Biochemist: What is the target here, and what are we starting from?

Structural biologist: The target is a DUF2247 family protein from Pantoea, possibly a single domain of it. The binder is a 64-residue minibinder. Both the structures and the verdicts on binding come from computation, not from any experiment.

Target sequence: MSNSKLNLLKKLQWLDWGTLYMGAKGLPDVTVDPADISDYACSQINEVDGANDVFISVAELAYCDAISDETLKHLERLAEWDNIDIQLSARKWRLVAFMKLLDDLNDDYIYALLDLNIFWNQWKGSDTPDVVQGVGNNMTPSEFYSMDNFKEVMLKNKKWIDEETNAIHIAMKQH

Starting binder sequence: MKYKKMKAQEFVDAVEYMKKFEIKAKGGKYYLRAENDKGTKYYEILKVAYVWIAQNIPGVVILN

Predicted complex (target, then binder):
Amino acid sequence: MSNSKLNLLKKLQWLDWGTLYMGAKGLPDVTVDPADISDYACSQINEVDGANDVFISVAELAYCDAISDETLKHLERLAEWDNIDIQLSARKWRLVAFMKLLDDLNDDYIYALLDLNIFWNQWKGSDTPDVVQGVGNNMTPSEFYSMDNFKEVMLKNKKWIDEETNAIHIAMKQH
Amino acid sequence: MKYKKMKAQEFVDAVEYMKKFEIKAKGGKYYLRAENDKGTKYYEILKVAYVWIAQNIPGVVILN
């Protein structure tokens, strides 16, 4: 089965030990298969720079056939070795998951608003767009589930994508 | 009891005016029983509505 979110991470050049770790550890509606881990490890085996235990961890992951506690320990240590910010890694997953959600939004604007609300309920954080929270916006359901509000919500969420993409790029340069 | 397919506007009306919500997932389909002082309505609903109701309606009953 194609992993469209992971493929988008690859296209953005954001696939690394940190994003594999956070994806395998568990995030809302995010999956990482053993093959995703082994494929990445195989691509990295000739690029390993460091001690023998780094090479051993990469080699172990190249043969990954299940996501076990040992798998997670190898991914965590490799992310630490590369000084990868795992909170930034989670933000990368959230962004690509949201981009994929927008690609697959319901054609009906009412149900599209439900898709958006479900996503932001799952990915709650202090940096989420305020306008996707639904009932708590001092609106009746009829006011919230209107075409006018849908257009406003879409504008704010698309602006959030641009801002979050830039914030991630800045954070990566400061790493 | 016969479930009618919920229209999007009926979802909005249910959220605004219904008091008690029961949802059920069976056989790859999703169902809603919604009740207020005026009566009870039965809907077949989309998965997105099922998930939203489960997350956001206080006191929702989720049936096996």

Biochemist: Where does the binder sit?

Structural biologist: On a mostly helical surface of the target: I110, Y111, L114, D115, N117, I118, N121, Q122, P141 and S142, with D108 and Y145 in loops beside it. The binder uses two helices. Helix 1 brings A8, F11, V12, V15 and E16; helix 2 brings V48, V51, W52, Q55 and N56. L46, in a loop, also meets Y111.

Biochemist: Take V15P, A49V, V51L and N56Q together. How does the predicted affinity change?

Structural biologist: In the parent sequence, V15 rests on the target's P141, V51 on I118, N56 hydrogen-bonds to N121, and A49 only grazes Y111 and L114. Predicted affinity falls, by a large margin. The model finds no pose it trusts, so no new contacts can be read. Proline tends to break helices, so V15P may contribute, but four edits arrive together and none can be singled out.

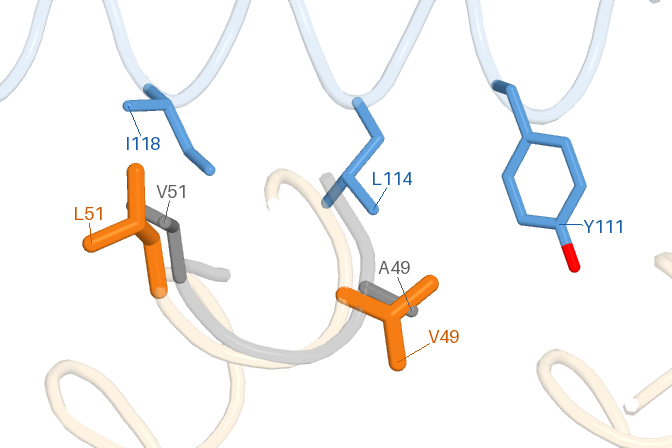
Close-up of A49V and V51L near the target's Y111, L114 and I118, with old side chains gray, new ones orange and target residues blue. Only one of the repeated predictions is pictured each time, with dashes for its possible hydrogen bonds; the description keeps to bonds found in a majority of the models.

Biochemist: Next is Q55N, on helix 2. Is this design predicted to hold the target more firmly than the parent sequence does?

Structural biologist: Q55 lies against I118 and hydrogen-bonds to N121. The prediction is no, far less firmly. N55 keeps no lasting contact with the target. Asparagine has the same amide group on a shorter side chain, so it probably falls short of both partners.

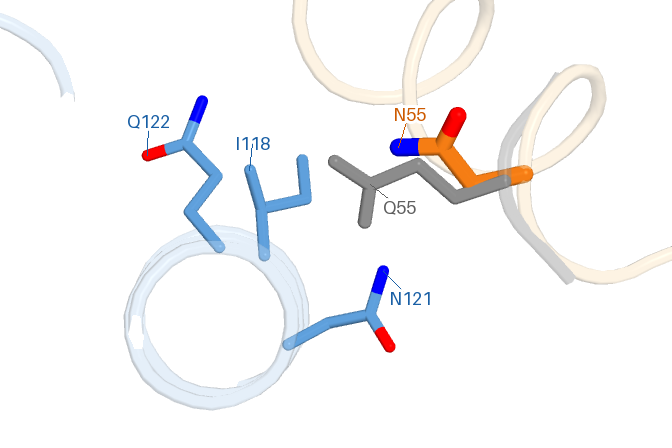
Close-up of Q55N with the target's I118, N121 and Q122.

Biochemist: At the start of helix 1, would an A8D variant outcompete the parent sequence for the target?

Structural biologist: A8 is a small residue set against I110 and Y111. Plausibly it would lose, according to the model. D8 still meets I110 and Y111, but it also comes up against the target's D108. Two negative charges side by side probably repel.

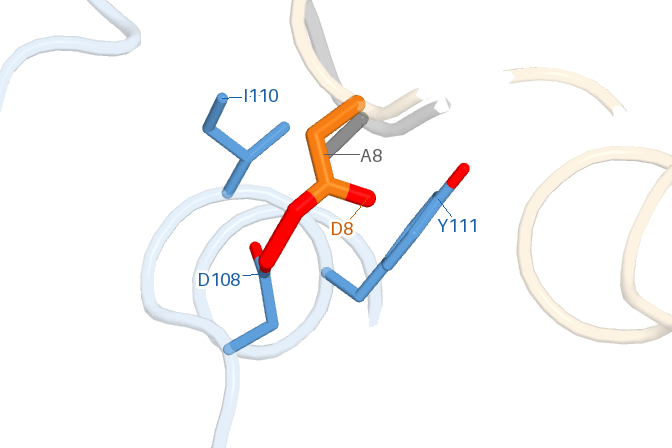
Close-up of A8D with the target's D108, I110 and Y111.

Biochemist: Now K7S, F11I, V12I and E16D in one design. What do they do to recognition of the target?

Structural biologist: F11 packs against L114 and Y145. V12 touches I110, P141 and Y145, while E16 covers P141 and hydrogen-bonds to S142. K7 has only a marginal contact with Y111. Predicted recognition suffers badly, and the binder's placement becomes unreliable. Losing the aromatic ring of F11 may matter, but this design can't separate that from the other three edits.

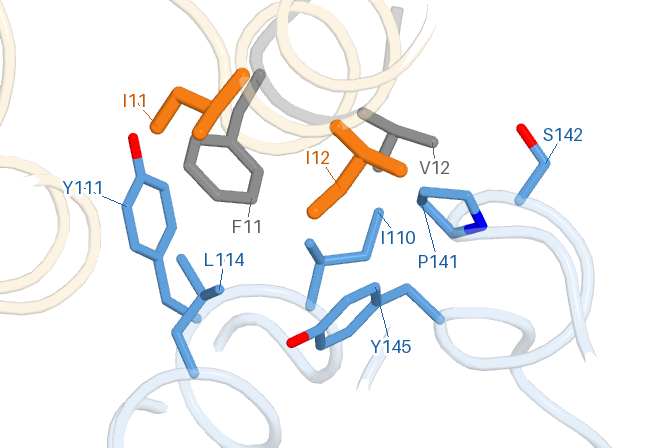
Close-up of V12I and F11I with the target's I110, Y111, L114, P141, S142 and Y145.

Biochemist: Back to position 8, with A8S alone. Does it reduce the binder's predicted affinity for the target?

Structural biologist: The alanine has only its contacts with I110 and Y111. No, the edit is predicted to raise affinity. S8 keeps both contacts and adds a hydrogen bond to D108. A small, uncharged polar group probably suits that acidic neighbour. A8S joins the parent sequence.

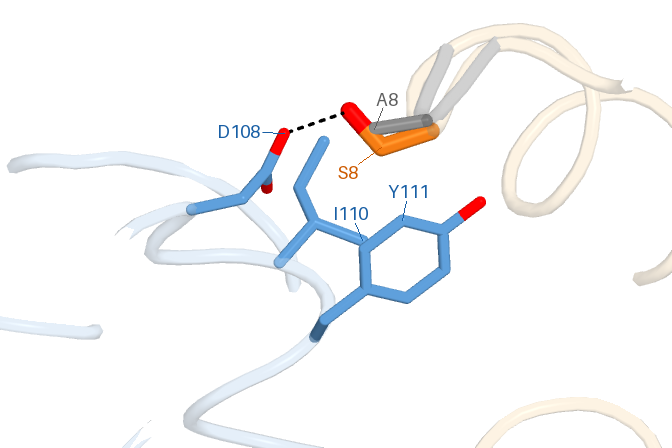
Close-up of A8S with the target's D108, I110 and Y111.

Biochemist: With S8 in place, consider S8A, E16W, L46V and Q55L. Do they weaken the predicted interaction?

Structural biologist: S8 hydrogen-bonds to D108, E16 to S142 and Q55 to N121, while L46 touches Y111. Yes, the predicted interaction weakens greatly. A8, V46 and L55 keep nonpolar contacts, and W16 meets T140 and P141. But the three hydrogen bonds disappear, along with one from N56 to N121. That combined polar loss is a likely reason, though the share of each edit is unknown.

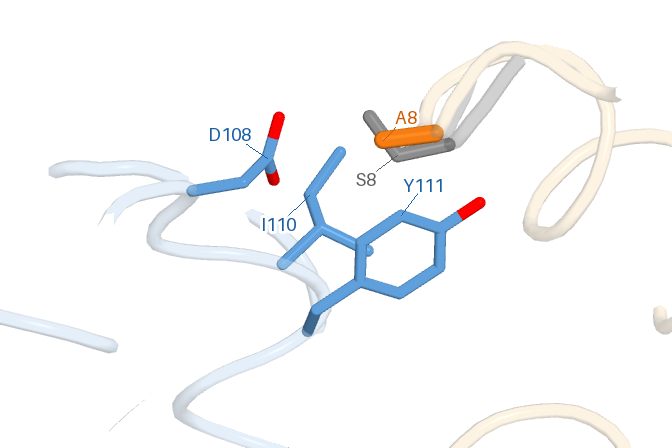
Close-up of S8A with the target's D108, I110 and Y111.

Biochemist: How does predicted affinity respond to F11Q, V12S, L46M and W52F?

Structural biologist: F11 and V12 fill the nonpolar area around I110, L114, P141 and Y145, and L46 meets Y111. W52 packs on L114, N117 and I118 and hydrogen-bonds to N117. Predicted affinity falls steeply, with no dependable pose to inspect. Putting polar side chains at 11 and 12 probably costs nonpolar contact, and phenylalanine can't replace tryptophan's hydrogen bond. Which edit matters most stays open.

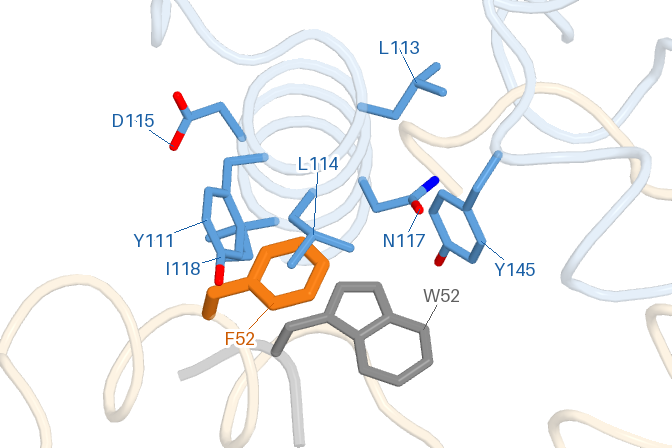
Close-up of W52F, with the variant laid onto the earlier design's pose, and the target's Y111, L113, L114, D115, N117, I118 and Y145.

Biochemist: E16D keeps the charge and shortens the side chain. Is the target predicted to be held more firmly than by the parent sequence?

Structural biologist: E16 contacts P141 and hydrogen-bonds to S142. No, less firmly, the model suggests. D16 still touches P141, but the bond to S142 is gone. The shorter acid probably doesn't reach it.

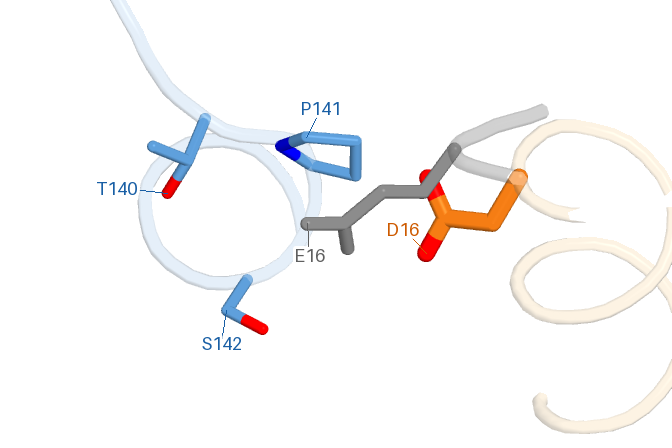
Close-up of E16D with the target's T140, P141 and S142.

Biochemist: Then M1P, S8A, K19T and G39E. Would that variant outcompete the parent sequence?

Structural biologist: Only S8 among these has a steady grip on the target, through D108, I110 and Y111. Plausibly the variant would lose, by prediction. A8 retains I110 and Y111 but gives up the hydrogen bond to D108, while the other three positions stay out of contact. That lost bond is the only visible explanation, and it agrees with the gain from A8S, though the other edits could contribute.

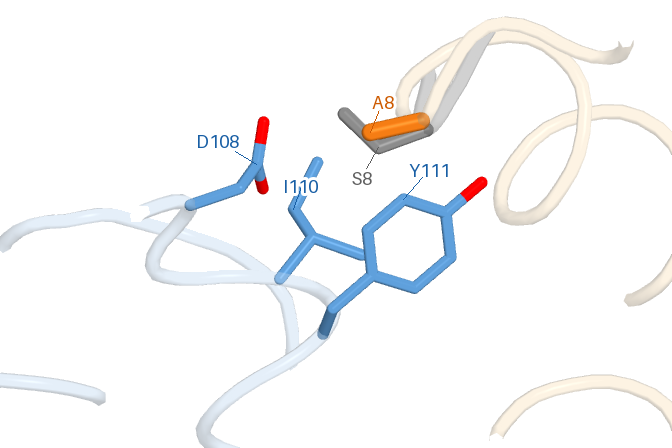
Close-up of S8A with the target's D108, I110 and Y111.

Biochemist: What about F11R, V12I, V15L and E16D, all on helix 1? How well is the binder predicted to recognise the target?

Structural biologist: These residues line the contact with I110, L114, P141, S142 and Y145. Recognition is expected to suffer severely, and the modelled position can't be trusted. A charged arginine is a doubtful substitute for F11 beside L114 and Y145, but with four edits at once that is only a suspicion.

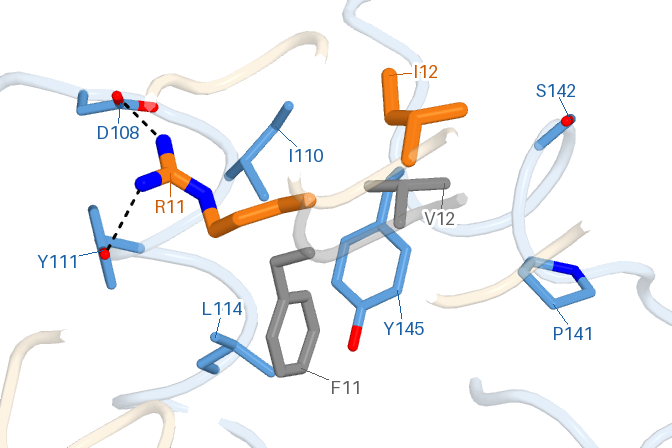
Close-up of F11R and V12I with the target's D108, I110, Y111, L114, P141, S142 and Y145.

Biochemist: F11K tests a charge there by itself. Does it reduce predicted affinity?

Structural biologist: F11 packs on L114 and Y145. Yes, it reduces predicted affinity, and by a lot. The model again gives no reliable placement. Here a single edit is responsible: lysine brings a positive charge and loses the aromatic ring, a probable mismatch for this largely nonpolar pocket.

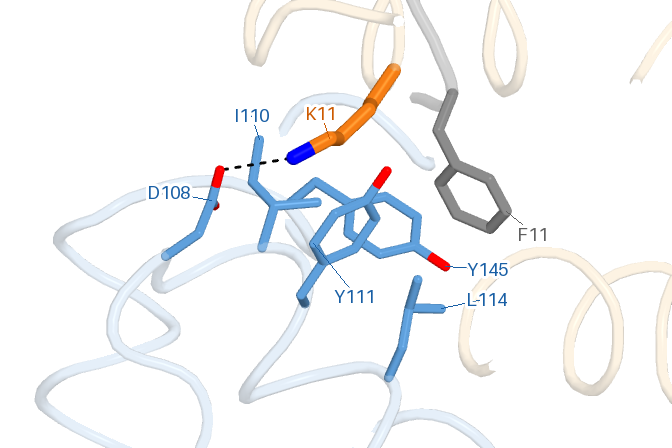
Close-up of F11K with the target's D108, I110, Y111, L114 and Y145.

Biochemist: On helix 2, V48K also introduces a lysine. Does it weaken the predicted interaction?

Structural biologist: V48 touches Y111, L114 and D115. No, the predicted interaction is essentially unaffected. K48 keeps all three contacts and forms a salt bridge with D115, and E16 gains a hydrogen bond to the backbone of S142. Against that, V51 and Q55 lose their packing on I118, and W52 loses its packing on N117. The gains and losses may roughly cancel. The parent sequence keeps V48.

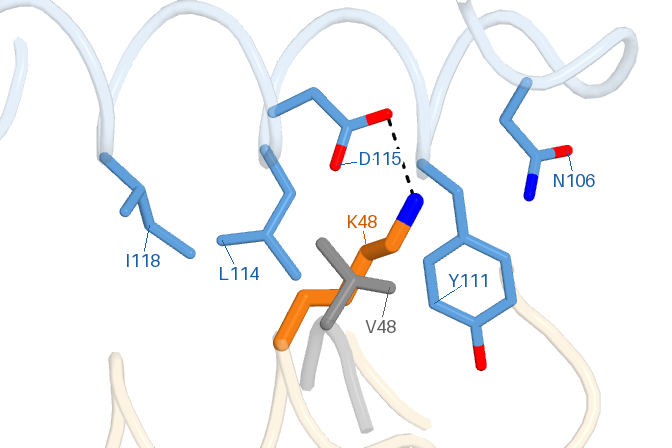
Close-up of V48K with the target's N106, Y111, L114, D115 and I118.

Biochemist: A49V was in the first group of edits. What happens to predicted affinity when it is made alone?

Structural biologist: A49 barely reaches Y111 and L114. Predicted affinity rises. V49 now packs properly on Y111, probably because the larger nonpolar side chain covers more of the tyrosine. A49V is carried forward, and it looks an unlikely culprit in that first group.

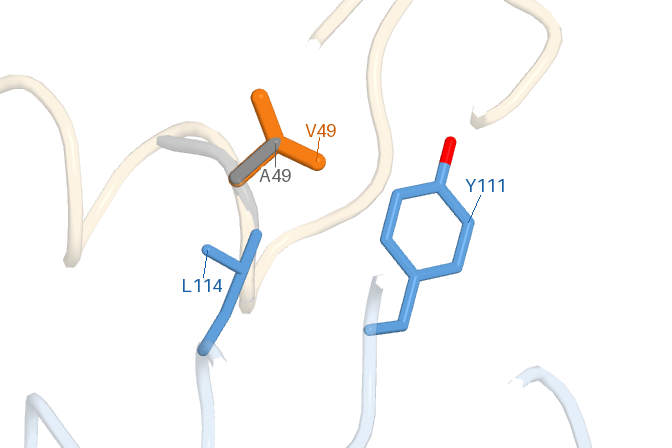
Close-up of A49V with the target's Y111 and L114.

Biochemist: Now E10D, K19T, L46P and Q55M together. Is this design predicted to hold the target more firmly than the parent sequence does?

Structural biologist: E10 and K19 have no steady contact with the target. L46 meets Y111, and Q55 meets I118 and hydrogen-bonds to N121. Yes, more firmly, by prediction. P46 still touches Y111, and M55 packs on I118 and N121 without the old hydrogen bond. N56 gains a hydrogen bond to N117, and the backbone of S8 gains one to Y111 as that of M6 loses its own. Methionine's long nonpolar side chain probably suits I118, but the credit belongs to the group. All four edits enter the parent sequence.

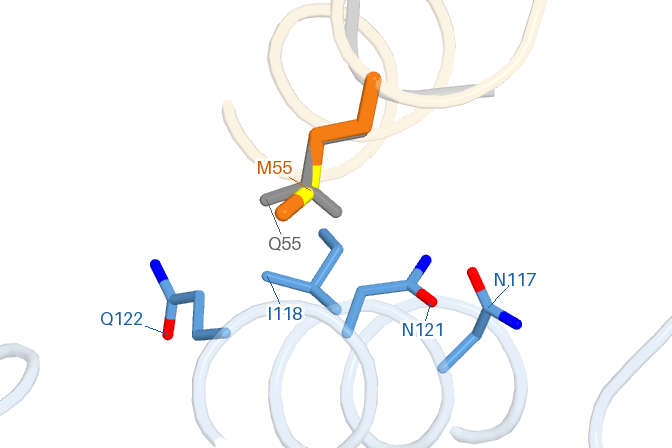
Close-up of Q55M with the target's N117, I118, N121 and Q122.

Biochemist: Would V48A outcompete this new parent sequence?

Structural biologist: V48 covers Y111, L114 and D115. Plausibly it would lose, on the computed ranking. A48 holds only L114. V49 also loses its packing on Y111, W52 its hydrogen bond to N117, and the S8 backbone its bond to Y111. Alanine is probably too small to fill the space.

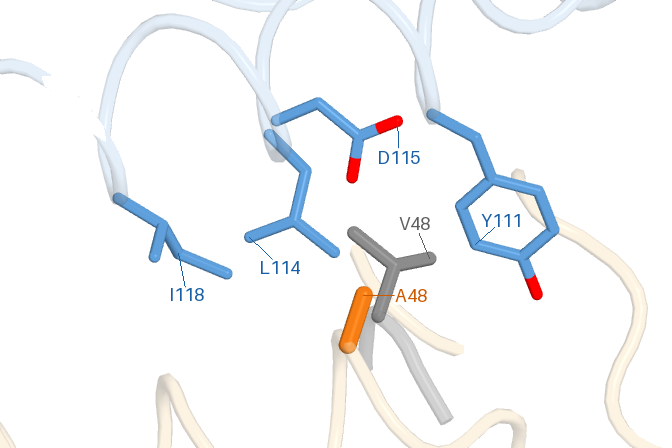
Close-up of V48A with the target's Y111, L114, D115 and I118.

Biochemist: And V12L, which adds bulk on helix 1? What is its predicted effect on recognition?

Structural biologist: V12 touches I110, P141 and Y145. Recognition is predicted to suffer. L12 keeps I110 and Y145 but loses P141. V15 and E16 lose P141 too, and E16 gives up its hydrogen bond to S142. The larger side chain probably disturbs the fit around P141.

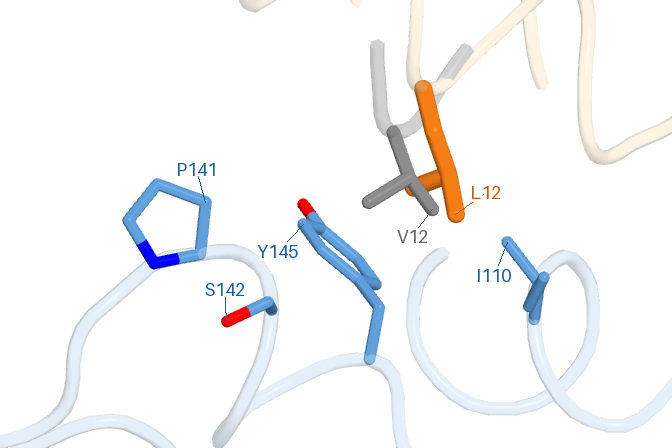
Close-up of V12L with the target's I110, P141, S142 and Y145.

Biochemist: What of K7R, V15N, E16L and P46D? Do they reduce predicted affinity?

Structural biologist: K7 grazes Y111, V15 and E16 meet P141, E16 also bonds to S142, and P46 touches Y111. Yes, they reduce predicted affinity. R7 and D46 keep their contacts with Y111, N15 swaps P141 for a hydrogen bond to Y145, and L16 keeps P141 only. Leucine can't make glutamate's hydrogen bond to S142, a probable part of the loss, but the edits aren't separated.

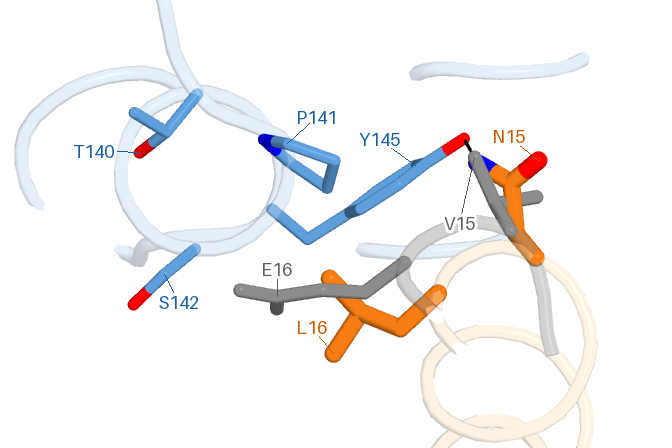
Close-up of E16L and V15N with the target's T140, P141, S142 and Y145.

Biochemist: Which design stands as the overall best?

Structural biologist: The parent sequence carrying A8S, A49V, E10D, K19T, L46P and Q55M. It is predicted to bind far better than the starting design, with a confidently modelled interface.

Final binder sequence: MKYKKMKSQDFVDAVEYMTKFEIKAKGGKYYLRAENDKGTKYYEIPKVVYVWIAMNIPGVVILN

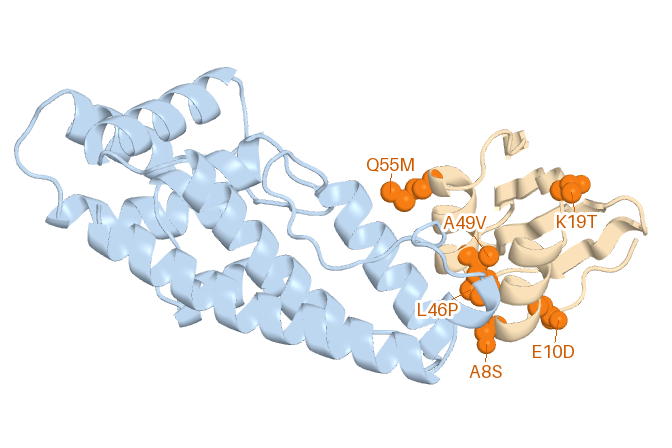
The whole final complex, with the target pale blue, the binder pale orange, and side chains that differ from the start shown as orange spheres.

Biochemist: So what does this target want from a binder?

Structural biologist: On helix 1, the predictions favor a small, uncharged polar residue at 8, where serine bonds to D108 and aspartate does worse. Position 11 favors phenylalanine against L114 and Y145; lysine fails there alone, and isoleucine, glutamine and arginine appear only in losing groups. Position 12 favors valine over the bulkier leucine. Valine at 15 sits on P141, and its replacements have been tried only in losing groups. Position 16 favors glutamate, long enough to reach S142 where aspartate isn't.

Biochemist: And the second half of the interface?

Structural biologist: Position 48 needs enough side chain to cover Y111, L114 and D115: by prediction, valine and lysine look equal, and alanine falls short. Valine at 49 beats alanine against Y111. Position 55 needs reach towards I118 and N121, which glutamine and methionine have and asparagine lacks. W52 packs on L114, N117 and I118, V51 on I118, and N56 bonds to N117 and N121; those three are worth keeping, though their replacements were never tested alone. Proline at 46 is compatible with the best design, but its own contribution is unknown.

Biochemist: What should a designer avoid?

Structural biologist: The predictions disfavor a negative charge beside D108, a lysine in place of F11, and trimming side chains that reach S142, I118 or N121. Proline within helix 1 also looks risky, though that rests on one grouped design and general chemistry.